Scientist: The target is a pyridoxamine 5'-phosphate oxidase family protein: MAKPDIRKVIGEYLEEAKLMCLATSKDNKPWACTVWYVHDEDWNLYFISQKARRHSIELKENPNVAGTIVLPHVKGSGEKVRGLQFEGTARACKLTELMKAHKLYISKYELAEDIPKLELLKLSLSYTYYKITPSVIVLFDEINFPDEPRQELVLK

The starting minibinder is: DEEIDELVQILANVTDEISEDELRALVEFLIEEFVKELEKGESTEEQLFEIVKVLISKLRGDDDEEEVEKEAEKFFELLMKVIKKRMRERRR

Computed backbone of the complex, before any changes:
């Protein structure tokens, strides 16, 4: 029997899920928030948020972040778990990264209307896209890896 | 156009990640859109300056407010000269 490809499964789960729980910290005090995300072909993660939010302020001072992406459960306890954990660094997107993230956002959430570029720049007065570059991704997958559900992938 | 070349050069000094052709396209885009905004009265010059500051910050990839404002002032002064010239020409 062929073993499931860890990279393929991670890619499928990144595409399937929509929300992530993102952890930031300052002065040894953690914070967690839930954001809509997108990903690129290198598994960088992107989200848009107000510059004034606590997590936005914290990641500017401490770029080290972590997070989880859990695929939904219907019944709850006892259901097989599928999800991702990650750690990495976060920063505000540069212009080209912002444009890329915006296109990914339109595609993933099937938005019919393209926002004019000037309106996107106006939005950037108080909001920005952030880029998370993971260094480690953990797949926890009781469906594809029932005997050893935790599969760790170290990235660069 | 000499003024367009100067605008492109100011942006090229801010970033090395975007080609000169793409920066030229960006400059022409800003001129066209800002002309529209001002003719319709939908934005003030002060509001357009704030947009330019955001753009410079995104091109630099950092939040150095002092340097961003300095570079934005330089770019915006010349940009508005070109915009006002184009607005006069369109009214003929």
């Amino acid at each position: 029997m062929a073993k499931p490809d860890i990279r393929k499964v991670i890619g499928e789960y990144l595409e399937e899920a929509k929300l992530m729980c993102l952890a930031t910290s300052k002065d040894n005090k953690p914070w967690a928030c839930t954001v809509w995300y997108v990903h690129d072909e290198d598994w960088n993660l992107y989200f848009i948020s107000q510059k004034a939010r606590r997590h936005s302020i914290e990641l500017k001072e401490n770029p080290n972040v972590a997070g989880t992406i859990v695929l939904p459960h219907v019944k709850g306890s006892g259901e097989k778990v599928r999800g991702l954990q990650f750690e990495g660094t976060a920063r505000a997107c540069k212009l080209t990264e912002l444009m890329k993230a915006h296109k990914l956002y339109i595609s993933k959430y099937e938005l019919a209307e393209d926002i004019p570029k000037l309106e996107l720049l106006k939005l950037s007065l108080s909001y920005t896209y952030y880029k998370i570059t993971p260094s480690v991704i953990v797949l926890f997958d009781e469906i594809n890896f029932p005997d050893e559900p935790r599969q760790e992938l170290v990235l660069k | 156009d000499e003024e367009i070349d100067e605008l492109v050069q100011i942006l090229a000094n801010v970033t090395d990640e975007i080609s000169e052709d793409e920066l030229r396209a960006l400059v022409e885009f800003l001129i066209e859109e800002f002309v529209k905004e001002l003719e319709k009265g939908e934005s003030t010059e002060e509001q357009l300056f704030e947009i330019v500051k955001v753009l410079i910050s995104k091109l630099r990839g950092d939040d150095d407010e002092e340097e961003v404002e300095k570079e934005a002032e330089k770019f915006f002064e010349l940009l508005m000269k070109v915009i006002k010239k184009r607005m006069r020409e369109r009214r003929r």

Colleague: All the structures and outcomes here are computed; none is measured experimentally.

Scientist: What do Asp1Gly and Lys58Asn do to the binder?

Colleague: Computed binding stays about level, so we keep the starting design. Position 1 makes no lasting contact either way. In helix 3, Asn58 retains the backbone hydrogen bond and contact with target Leu95, but loses lysine's reach to target Leu98 and Thr128. Two hydrophobic contacts elsewhere also go, at little apparent cost.

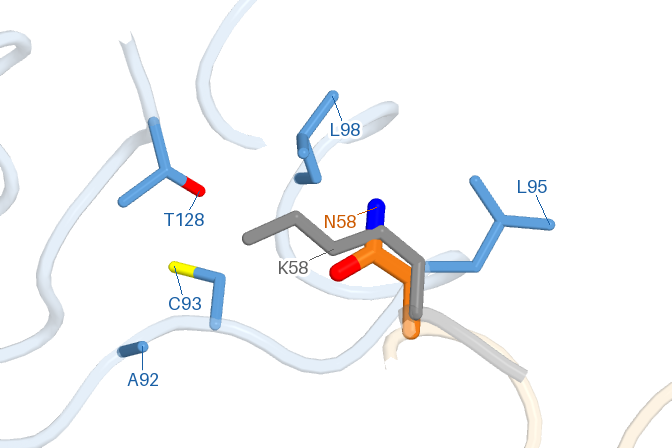
Lys58Asn near target Leu95, Leu98 and Thr128, with the old side chain gray, the new one orange and target residues blue. These views use one predicted model apiece and draw its polar contacts as dashes; the text goes by what most predictions agree on, which may be fewer bonds.

Scientist: And Glu50Ala, in the same helix?

Colleague: The predicted effect is neutral, and it isn't kept. Both side chains only graze target Leu125, so glutamate probably contributes little.

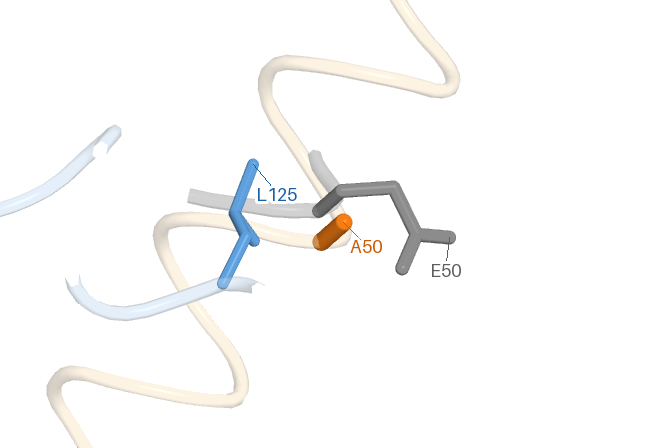
Glu50Ala beside target Leu125.

Scientist: What about Ile18Tyr with Glu33Gly?

Colleague: The modelled interaction gets much weaker. The binder's loop residue Ile18 rests against target Thr96, while Glu33 in helix 2 brushes target Leu118. The variant has no reliable placement. Tyrosine may be too bulky, or glycine may loosen the helix.

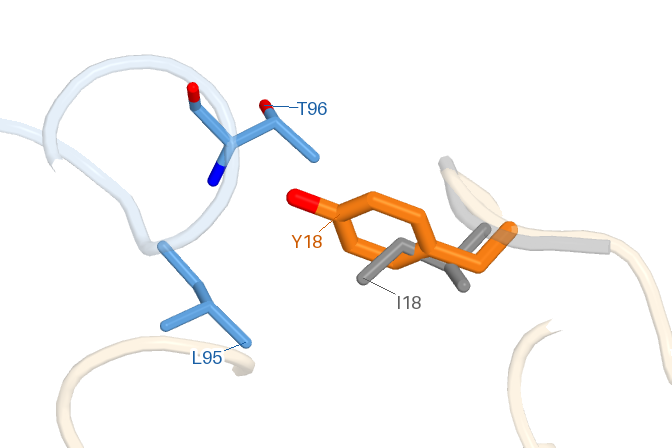
Ile18Tyr, overlaid on the earlier pose, near target Leu95 and Thr96.

Scientist: How does Gly61Trp fare?

Colleague: Computed binding goes down. The glycine sits in a binder loop, just within reach of target Lys94, and with tryptophan the docking becomes uncertain. The loop may need glycine's flexibility or small size.

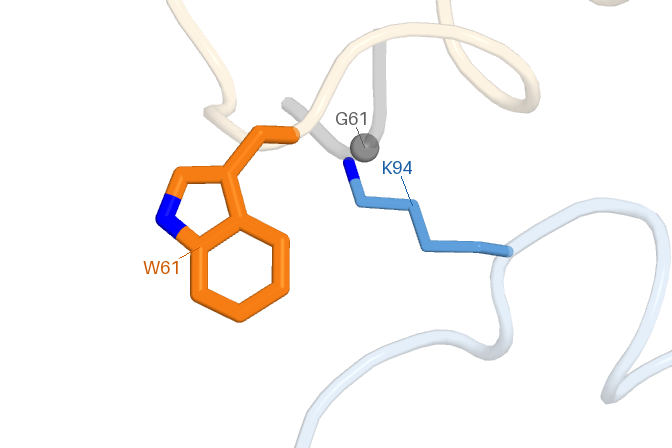
Gly61Trp beside target Lys94.

Scientist: What happens with Lys58Leu?

Colleague: The predicted effect is strongly positive, making this the best design so far. Leucine keeps the backbone bond to target Leu95 and lies against both Leu95 and Leu98, giving up the hydrogen bond to target Thr128. It probably suits those greasy neighbours better than charged lysine or short, polar asparagine.

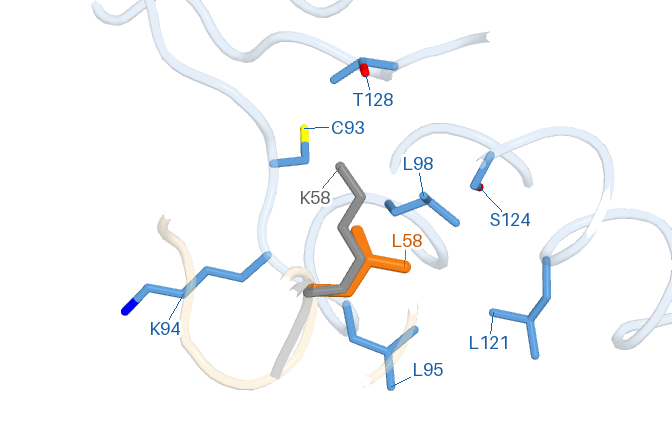
Lys58Leu among target Leu95, Leu98 and Thr128.

Scientist: From there, what about Glu50Gln and Leu58Glu?

Colleague: Computed binding falls sharply, and no dependable pose emerges. Since position 50 tolerates alanine, I suspect Glu58, which would put a carboxylate against the target's two leucines. The pair doesn't isolate it, though.

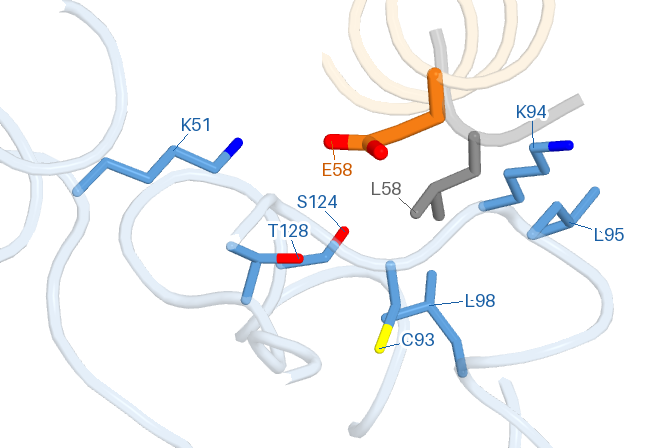
Leu58Glu near target Leu95 and Leu98.

Scientist: And Glu17Asp with Ile18Met, in the binder's early loop?

Colleague: The modelled interaction gets stronger, and both substitutions join the best design so far. Asp17 keeps the salt bridge to target Lys94, with less side-chain contact. Met18 takes isoleucine's place against target Thr96, and binder Glu33 now settles against target Leu118. Flexible methionine may fit better, but neither substitution can take sole credit.

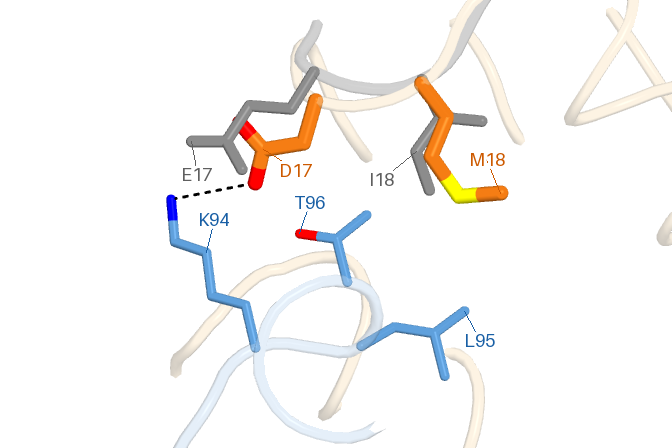
Glu17Asp and Ile18Met beside target Lys94, Leu95 and Thr96.

Scientist: What do Leu55Ile and Leu59Phe do in helix 3?

Colleague: Their predicted effect is strongly negative. Ile55 meets target Leu121 more fully, and Phe59 still touches target Leu95. But binder Met18, Ile51 and Asp63 lose their links to target Thr96, Lys122 and Lys60, respectively. The altered shapes may shift the whole binder.

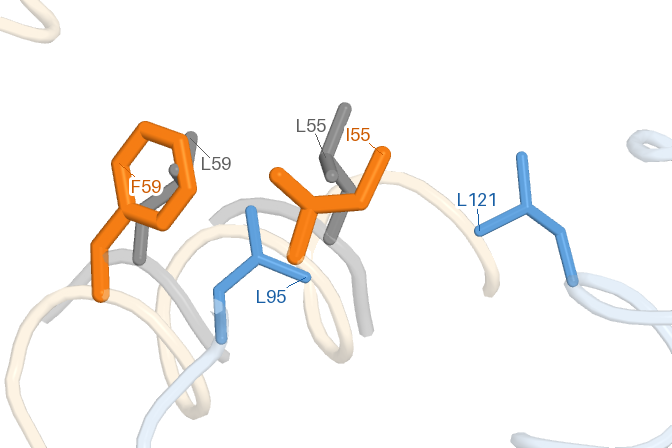
Leu55Ile and Leu59Phe near target Leu95 and Leu121.

Scientist: How about Phe29Trp and Glu37Arg in helix 2?

Colleague: Computed binding drops steeply, leaving the pose unresolved. Binder Phe29 lies against target Lys117 and Leu118, while binder Glu37 touches that leucine and pairs with target Lys122. Arginine would replace that attraction with repulsion, and tryptophan may crowd its neighbours.

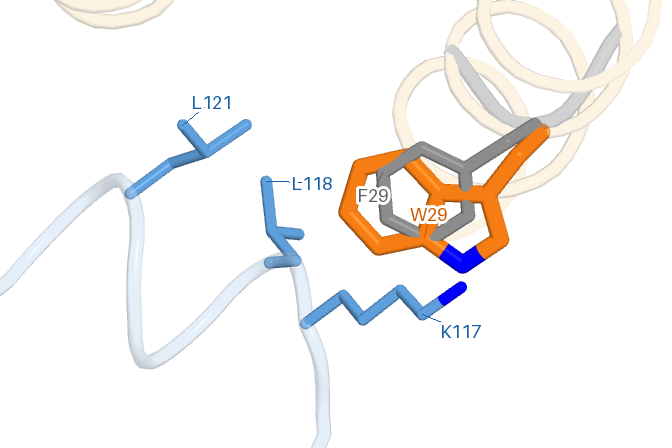
Phe29Trp, overlaid on the earlier pose, near target Lys117, Leu118 and Leu121.

Scientist: And Asp63Asn, in the loop after helix 3?

Colleague: The modelled interaction hardly changes, so aspartate stays. The salt bridge with target Lys60 becomes a simple contact, and binder Glu33 slips off target Leu118. That bridge seems dispensable.

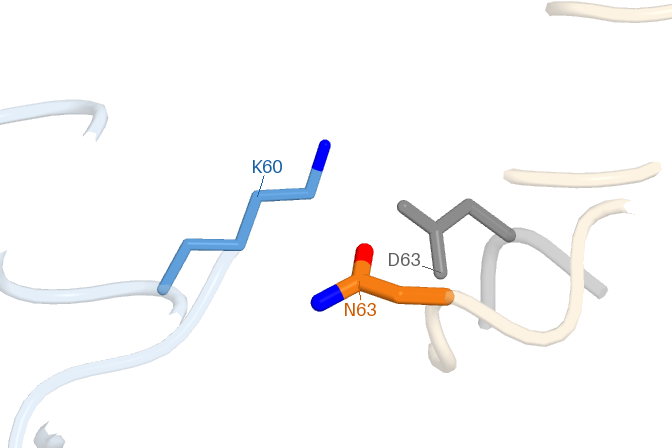
Asp63Asn beside target Lys60.

Scientist: What comes of Leu26Val with Ile51Glu?

Colleague: A large negative predicted effect, with no trustworthy docking. Binder Leu26 only skims target Leu95, but binder Ile51 nestles against target Leu121 and Lys122. Burying a charge at 51 is a plausible cause, though valine could also disturb helix 2.

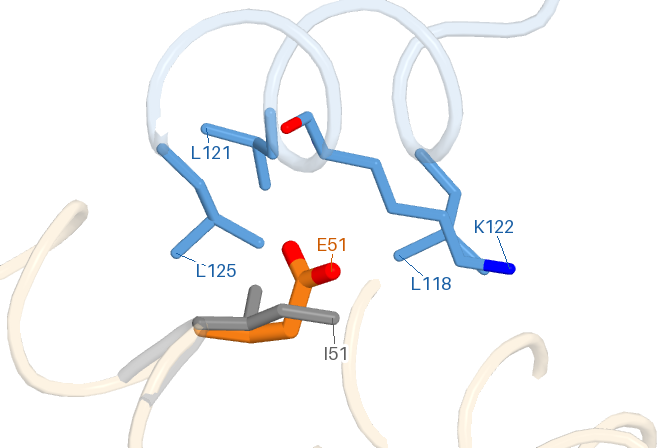
Ile51Glu, overlaid on the earlier pose, near target Leu118, Leu121, Lys122 and Leu125.

Scientist: And Glu37Trp with Leu58Tyr?

Colleague: The modelled interaction weakens greatly, and the binder's placement is uncertain. Tryptophan cannot form the salt bridge to target Lys122, and tyrosine may be too large for the space by target Leu95 and Leu98. Either could be responsible.

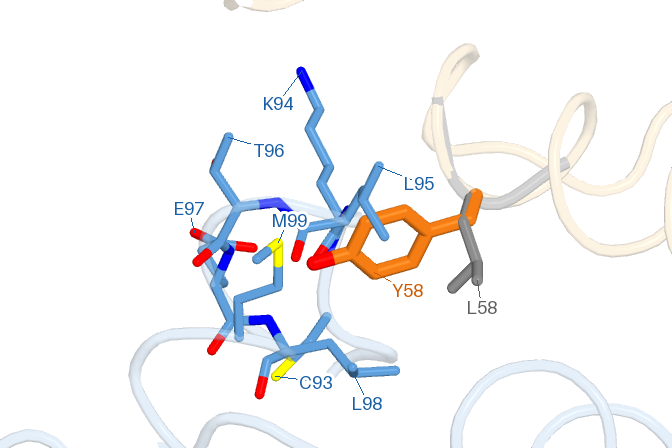
Leu58Tyr, overlaid on the earlier pose, near target Leu95 and Leu98.

Scientist: What about the loop substitutions Asp17Tyr and Ser43Asp?

Colleague: Computed binding goes far down. Tyr17 gives up the salt bridge to target Lys94, instead touching Lys94 and Thr96 and hydrogen-bonding to the target's Leu95 backbone. Asp43 turns a faint contact with target Lys122 into a salt bridge. The lost charge at 17 may matter, but the contacts don't explain so large a drop.

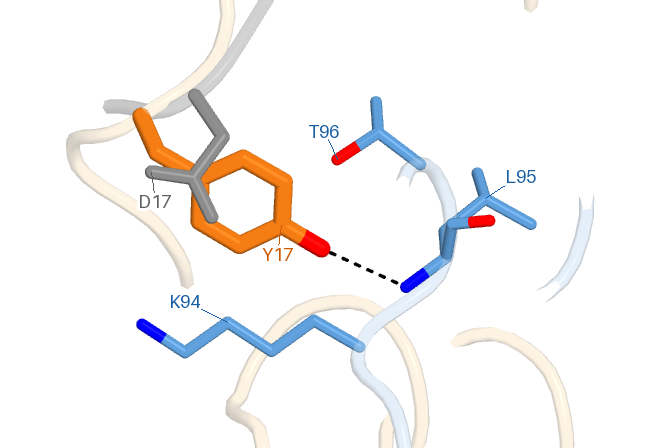
Asp17Tyr beside target Lys94, Leu95 and Thr96.

Scientist: How does Leu78Ile do, in helix 4?

Colleague: Its predicted effect is negligible, and it isn't carried forward. Neither side chain has a steady contact with the target.

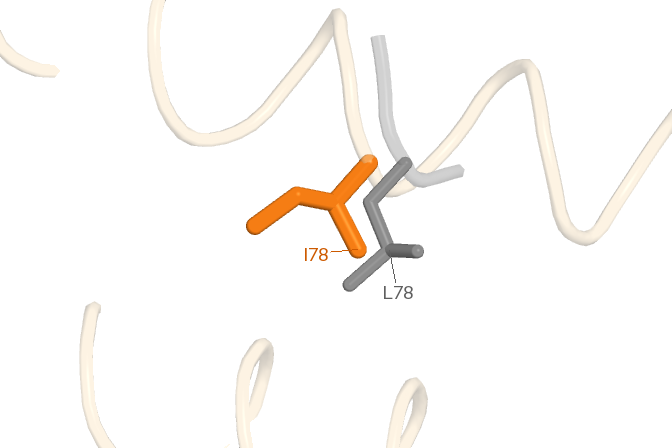
Leu78Ile, with no target residue close enough to draw.

Scientist: And Leu26Phe?

Colleague: Computed binding is about the same, so leucine remains. The ring turns a glancing contact into fuller ones with target Leu95 and Met99, yet the extra hydrophobic contact brings no clear predicted gain.

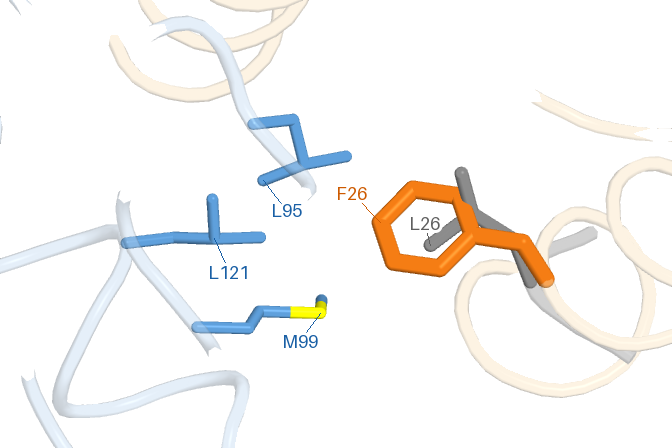
Leu26Phe near target Leu95, Met99 and Leu121.

Scientist: What happens with Phe29Glu and Leu79Met?

Colleague: The predicted effect is positive, and this becomes the best design so far. Glu29 gives up phenylalanine's contact with target Leu118 but forms a salt bridge with target Lys117 and a hydrogen bond to its backbone. Binder Phe34 and Ile51 now reach target Leu118, and binder Leu30 meets target Leu121. Position 79 stays off the interface, so Glu29 is the likelier cause, although Met79 could act through the fold.

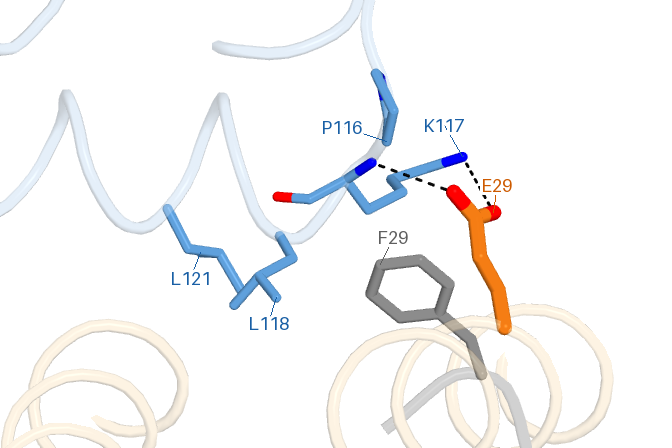
Phe29Glu beside target Lys117, Leu118 and Leu121.

Scientist: And Asp1Ser with Ile83Val?

Colleague: The modelled interaction is essentially unchanged, and neither is kept. Both positions, at the binder's tip and in helix 4, lack lasting target contacts before and after.

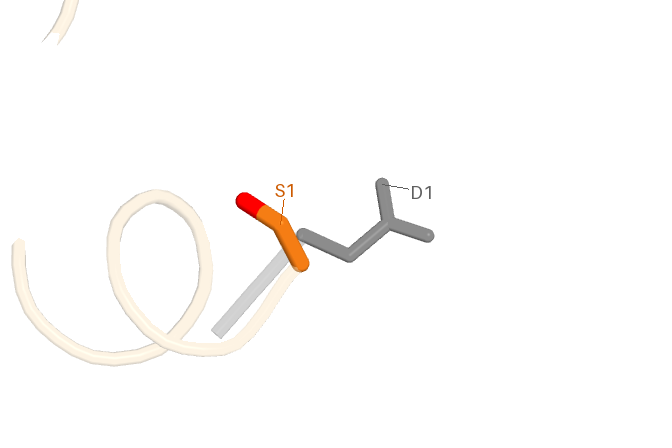
Asp1Ser, with no target residue close enough to draw.

Scientist: What about Leu58Ala with Asp63Glu?

Colleague: Computed binding goes down a long way. Glu63 preserves the salt bridge to target Lys60. Ala58 keeps the backbone bond and contact with target Leu95 but no longer reaches Leu98. With position 63 tolerating asparagine, losing leucine's hydrophobic bulk is the likelier explanation.

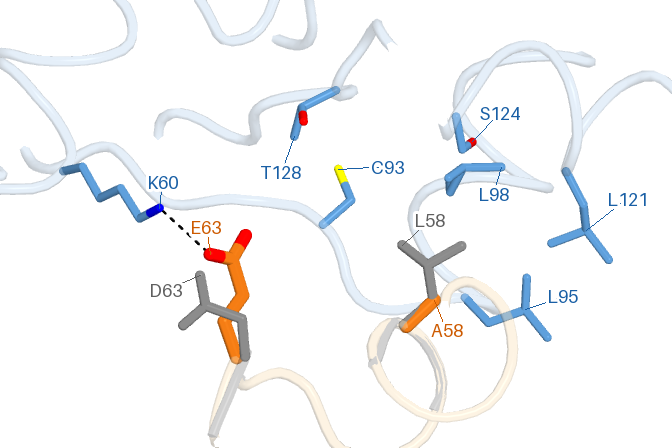
Leu58Ala and Asp63Glu near target Lys60, Leu95 and Leu98.

Scientist: Which design is best overall?

Colleague: The one carrying Glu17Asp, Ile18Met, Phe29Glu, Lys58Leu and Leu79Met. Its predicted binding is far stronger than the starting design's, and its interface is confidently modelled: DEEIDELVQILANVTDDMSEDELRALVEELIEEFVKELEKGESTEEQLFEIVKVLISLLRGDDDEEEVEKEAEKFFELMMKVIKKRMRERRR

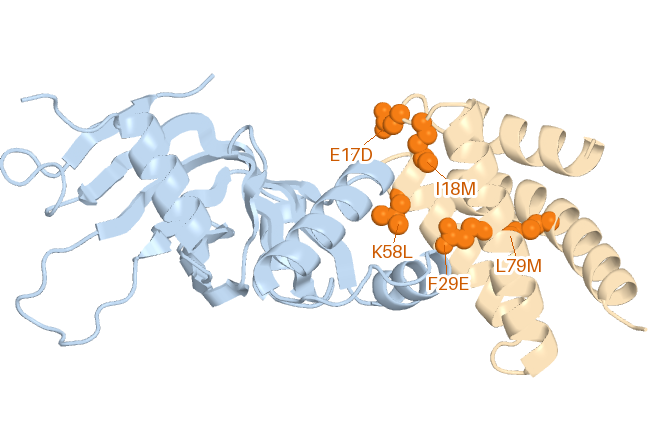
The final complex, with the target pale blue, the binder pale orange and side chains that differ from the start as orange spheres.

Scientist: So what does this target want from a binder?

Colleague: The predictions favor a hydrophobic centre bordered by acidic side chains. The clearest preference is leucine at binder position 58, against target Leu95 and Leu98, with its backbone bonded to Leu95. Binder Leu30, Phe34, Ile51, Val54, Leu55 and Leu59 extend that nonpolar surface over target Leu95, Leu118, Leu121 and Leu125, while binder Met18 covers target Thr96. Around it, binder Asp17, Glu29 and Glu37 pair with target Lys94, Lys117 and Lys122; the bridge from binder position 63 seems optional.

The predictions argue against tryptophan at binder position 61. With less certainty, since these come in pairs, they also disfavor charge at 51, acidic, tiny or aromatic side chains at 58, large rings at 17, 18 and 29, reshaping 55 and 59 together, and losing the acid at 37.